The target is an HTH arsR-type domain-containing protein from an Archaeoglobales archaeon.

Target sequence: MPSLKQKRPSMLDGNIIHPKRLVIMTILFILREVTEGDLAKITGIDWGSLSTHLSRLEKSGYIERKKVITNRGLRTVVRITDIGYGTYKEEVEKLKSLIRKAEKV

Starting nanobody binder, numbered sequentially along its chain: QVQLVESGGGLVQAGGSLRLSCAASGSISDVIHMGWYRQAPGKQRELVATINVDGFTSYADSVKGRFTISRDNAKNTVYLQMNSLKPEDTAVYYCRHFFSSGKDFFDYWGQGTQVTVSS

All structures and binding effects here are computed, not measured.

## Variant 1

Does binding survive H to Q at position 33 (CDR1) and F to I at position 56 (CDR2)? The binder's H33 rests against target L31 and V34, and its F56 against target E33, T35, V68 and V77.

Yes, and it is predicted to improve, so this becomes the current lead. Q33 hydrogen-bonds to the target backbone at L31 and E33, while I56 meets target V68, T70, R75 and V77. Binder R96 takes over from Y37 in bonding to target I30's backbone. Either mutation could be responsible.

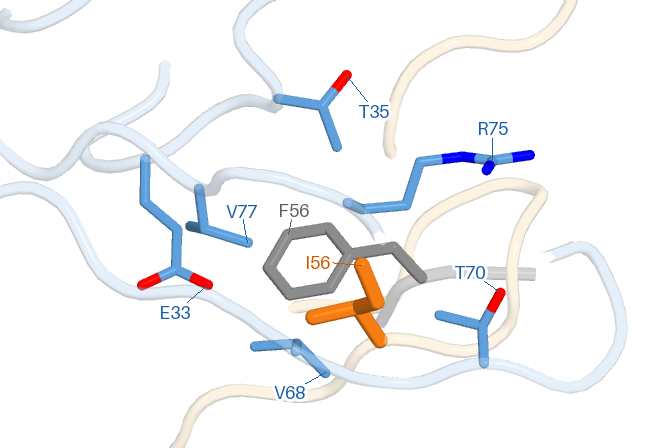
F to I at position 56 (old side chain gray, new orange), with target E33, V68, T70, R75 and V77 in blue. Throughout, dashed lines are the polar contacts of just the one model drawn; a bond that most other predictions lack is treated as absent in the text.

## Variant 2

How do R to E at position 96 and F to Y at position 98 rate as CDR3 mutations? R96 touches target I30 and bonds to its backbone; F98 contacts target L31 and I42.

Very harmful, the predictions say. No reliable complex emerges, so contacts cannot explain the loss.

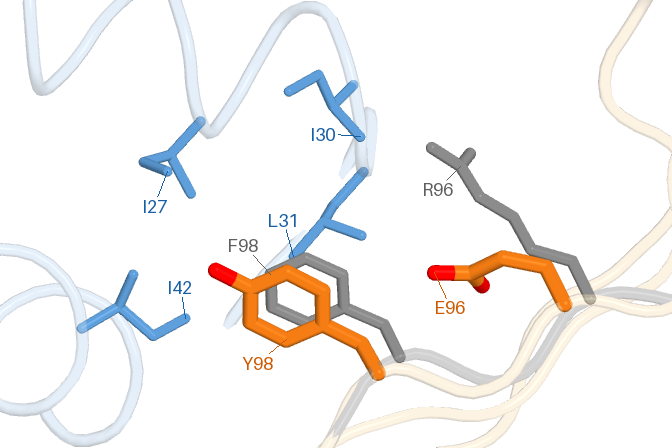
R to E at position 96 and F to Y at position 98, near target I30, L31 and I42.

## Variant 3

Following Q to G at position 33 and D to Y at position 54 (CDR2), how does the binder compare with the current lead? Q33 bonds to the target backbone, and D54 forms a salt bridge with target R75.

It is predicted to bind far worse. Its placement is uncertain, though removing both polar anchors is a plausible cause.

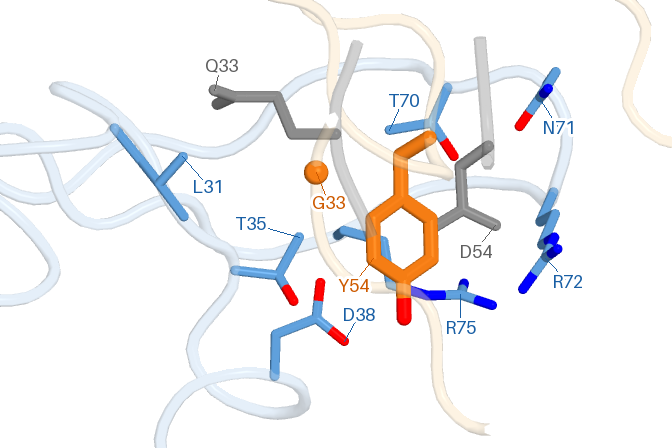
Q to G at position 33 and D to Y at position 54, near target L31, R72 and R75.

## Variant 4

Does binding withstand D to S at position 54 and F to I at position 98? D54 pairs with target R75, while F98 lies against target L31 and I42.

No, predicted binding weakens sharply. The binder cannot be placed reliably, leaving the cause unresolved.

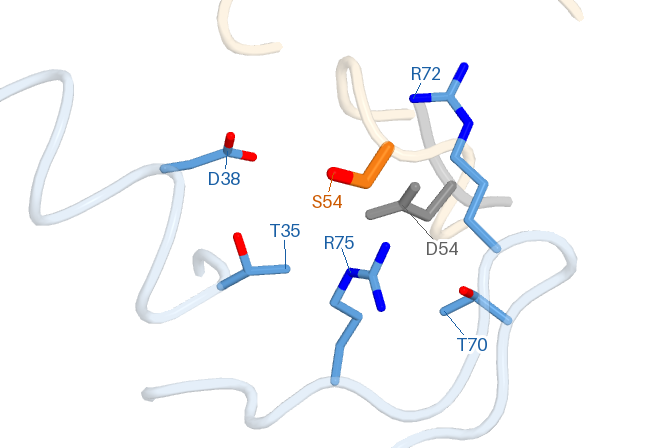
D to S at position 54, near target D38, R72 and R75.

## Variant 5

What is the effect of F to L at position 98 and S to L at position 100, both in CDR3? F98 spans target L31 and I42; S100 grazes target K41.

The expected effect is very harmful. L100 leans on target K41, but L98 loses target I42, and binder Q33 loses its backbone bonds. Leucine may lack the ring's reach.

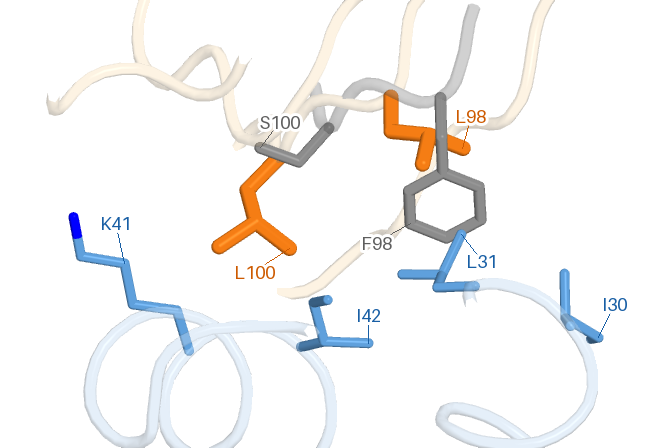
F to L at position 98 and S to L at position 100, near target L31, K41 and I42.

## Variant 6

After D to Y at position 54 and F to V at position 98, how does the binder compare? The old residues engage target R75, L31 and I42.

Its modelled binding is far worse than the current lead's. Y54 touches target T35, T70, R72 and R75, while V98 reaches only target L31. The added packing apparently cannot replace the lost charge and phenyl ring.

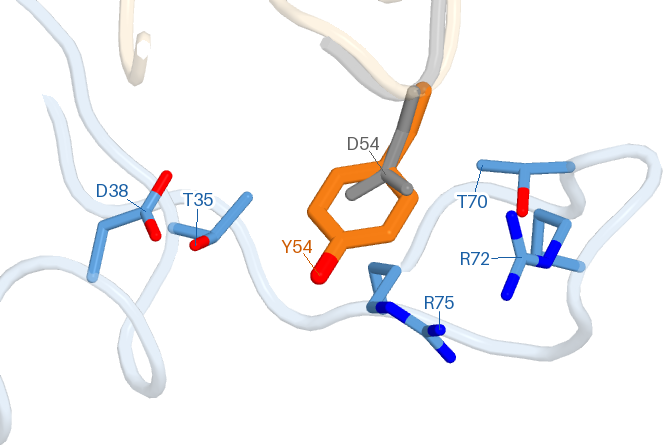
D to Y at position 54, near target T35, T70, R72 and R75.

## Variant 7

Does binding stay intact with F to I at position 98 and F to L at position 105 (CDR3)? Both rings touch target I42, and F98 also meets target L31.

No, it is predicted to weaken. L105 keeps target I42, but I98 holds only target L31, suggesting that smaller side chains cover this hydrophobic patch less well.

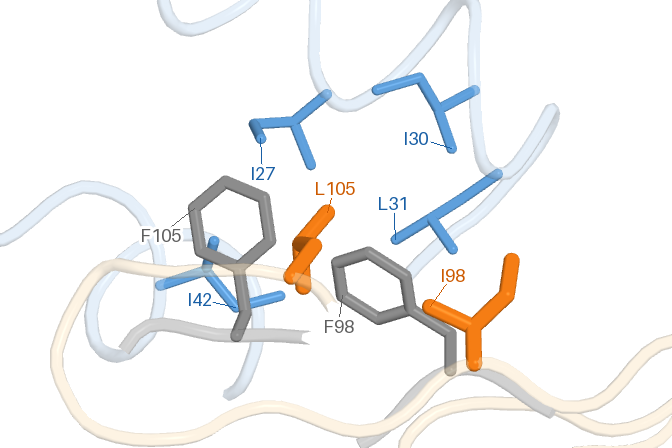
F to I at position 98 and F to L at position 105, near target L31 and I42.

## Variant 8

How do T to P at position 57 (CDR2) and R to S at position 96 rate? T57 brushes target E33, and R96 holds target I30.

Very damaging, by prediction. P57 still only brushes target E33, while S96 makes no lasting contact. Serine is probably too short, though proline could also strain the binder's backbone.

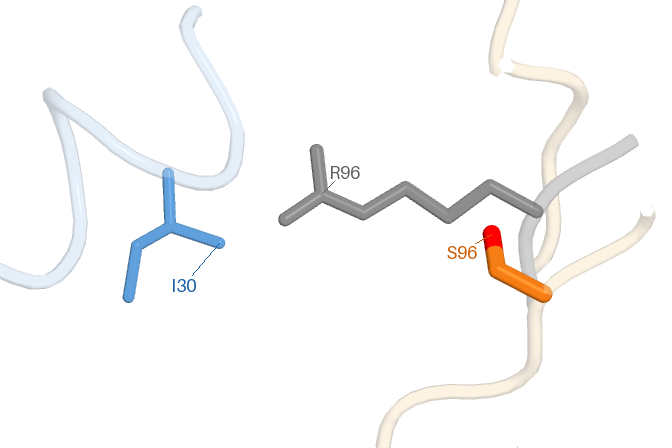
R to S at position 96, near target I30.

## Variant 9

Following K to T at position 103 and D to I at position 107, both in CDR3, how does the binder compare? K103 has no stable target contact, and D107 skims target I30.

It is predicted to bind better and becomes the current lead. T103 stays clear, while I107 settles against target I30, as binder F98 and F105 now do. A nonpolar neighbor probably suits I30 better than a charge, although neither mutation is tested alone.

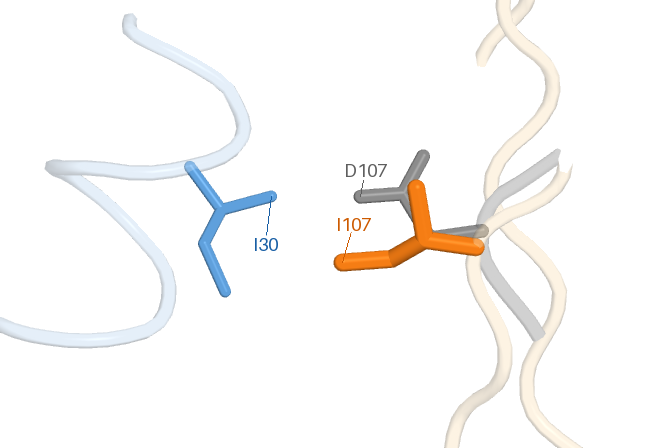
D to I at position 107, near target I30.

## Variant 10

Does binding survive I to D at position 32 (CDR1) and R to K at position 96? I32 sits against target D38 and I42; R96 touches and hydrogen-bonds to target I30.

No, computed binding falls steeply. K96 keeps only the hydrogen bond, and D32 disengages as binder V31 moves in. Target D38 may repel the new aspartate.

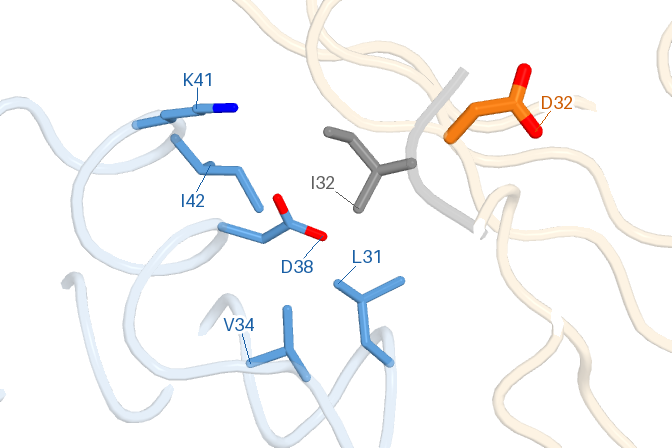
I to D at position 32, near target D38, K41 and I42.

## Variant 11

How do R to V at position 96 and F to G at position 105 rate? R96 bonds to target I30, and F105 covers target I27, I30 and I42.

Harmful, according to the prediction. The binder shifts, V96 touches target I30 without the hydrogen bond, and G105 loses contact. Both losses may contribute.

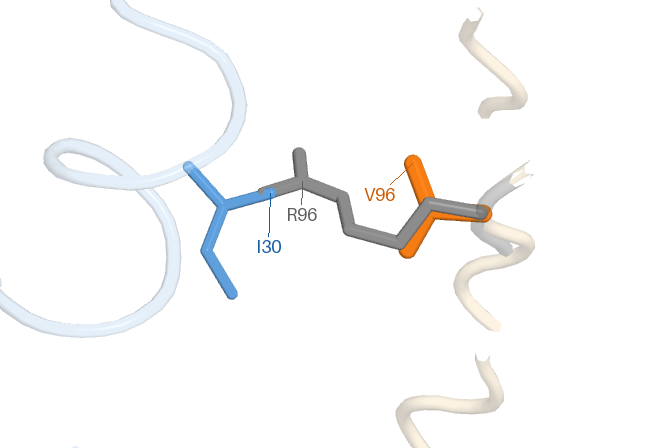
R to V at position 96, near target I30, with the old binder overlaid on the new pose.

## Variant 12

With F to M at position 98 and S to Y at position 100, how does the binder compare? F98 contacts target I30, L31 and I42; S100 now touches target I42.

It is expected to bind far worse. Y100 bonds to the target backbone at K41 and I42, but M98 retains only target L31. Lost ring packing may outweigh the new bonds.

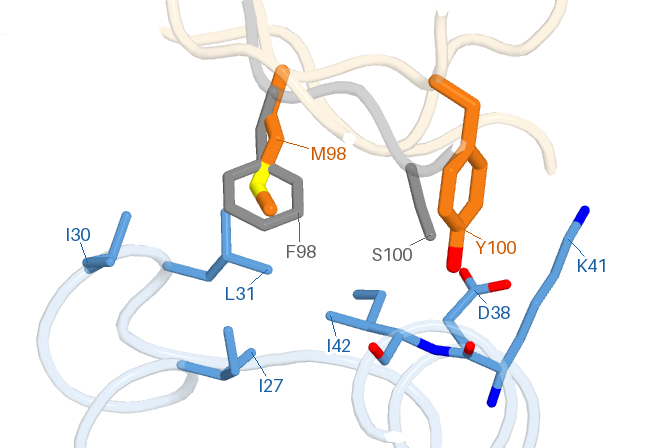
F to M at position 98 and S to Y at position 100, near target L31, K41 and I42.

## Variant 13

Does binding withstand D to Q at position 54 and F to G at position 98? D54 forms salt bridges with target R72 and R75 near target D38; F98 covers target I30, L31 and I42.

No, predicted binding weakens greatly. Q54 merely grazes the target and G98 makes no lasting contact, so lost charge pairing and packing are likely causes.

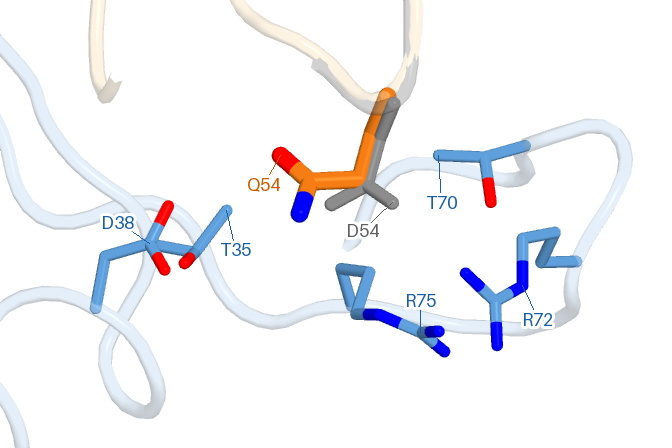
D to Q at position 54, near target D38, R72 and R75.

## Variant 14

How do N to D at position 52 and S to N at position 58 rate in CDR2? N52 lightly touches target T35 and D38, and S58 skims target E33.

Neutral, by prediction, and the current lead stays. N58 rests against target E33, while D52 sits near the like-charged target D38. These effects may be small or may cancel.

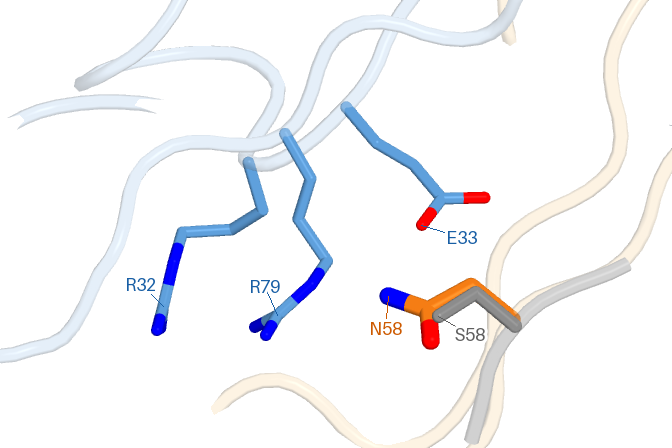
S to N at position 58, near target R32, E33 and R79.

## Variant 15

Following N to F at position 52 and S to T at position 100, how does the binder compare? N52 brushes target T35 and D38; S100 contacts target I42.

Its modelled binding is far worse. F52 gains target E33 and V34, while T100 loosens from target I42. The contacts do not explain so large a drop.

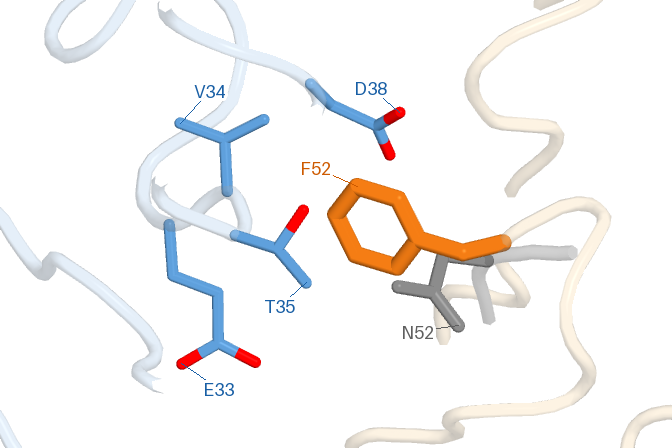
N to F at position 52, near target E33, V34, T35 and D38.

## Variant 16

Does binding survive I to D at position 32 and F to W at position 105? I32 meets target D38 and I42; F105 meets target I27, I30 and I42.

No, it is predicted to weaken. W105 keeps the same partners, but D32 again disengages and binder D54 loses its salt bridge to target R75. Aspartate is the likelier cause, though never tested alone.

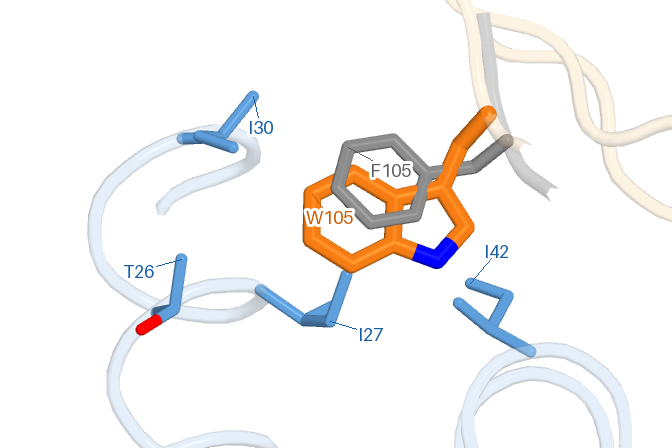
F to W at position 105, near target I27, I30 and I42.

## Variant 17

How do R to F at position 96 and S to Y at position 100 rate? R96 bonds to target I30's backbone, and S100 touches target I42.

The predicted effect is harmful. F96 meets target L31, and Y100 meets target K41 and I42. Phenylalanine cannot supply arginine's hydrogen bond, which may matter even though binder Y37 picks it up.

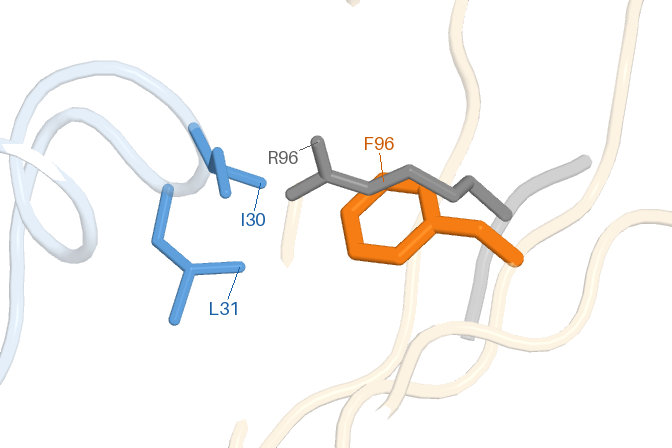
R to F at position 96, near target I30 and L31.

## Which design comes out ahead?

Variant 9 does, with far better predicted binding than the start. It carries H to Q at position 33, F to I at position 56, K to T at position 103 and D to I at position 107.

Its sequence: QVQLVESGGGLVQAGGSLRLSCAASGSISDVIQMGWYRQAPGKQRELVATINVDGITSYADSVKGRFTISRDNAKNTVYLQMNSLKPEDTAVYYCRHFFSSGTDFFIYWGQGTQVTVSS

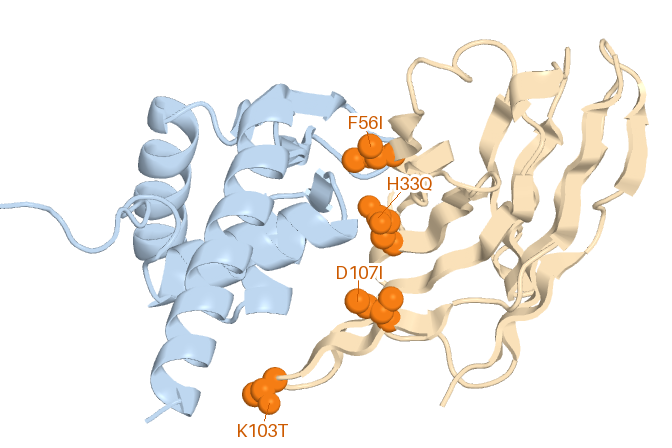
The final complex, with the target pale blue, the binder pale orange and the mutated side chains as orange spheres.

## What does this target want from a binder?

The predictions favor hydrophobic cover for the target's helical I27, I30, L31 and I42, supplied by binder F98, a large ring at 105, and isoleucines at 32 and 107. They also favor binder Q33 and R96 as hydrogen-bond donors to the target backbone, an acidic residue at 54 facing target R72 and R75, and a branched nonpolar residue at 56 beside target V68 and T70.

They disfavor replacing binder F98, R96 or D54, placing aspartate at 32, and enlarging S100, even when new contacts appear. Because every variant pairs two mutations, each preference for a single position remains an inference.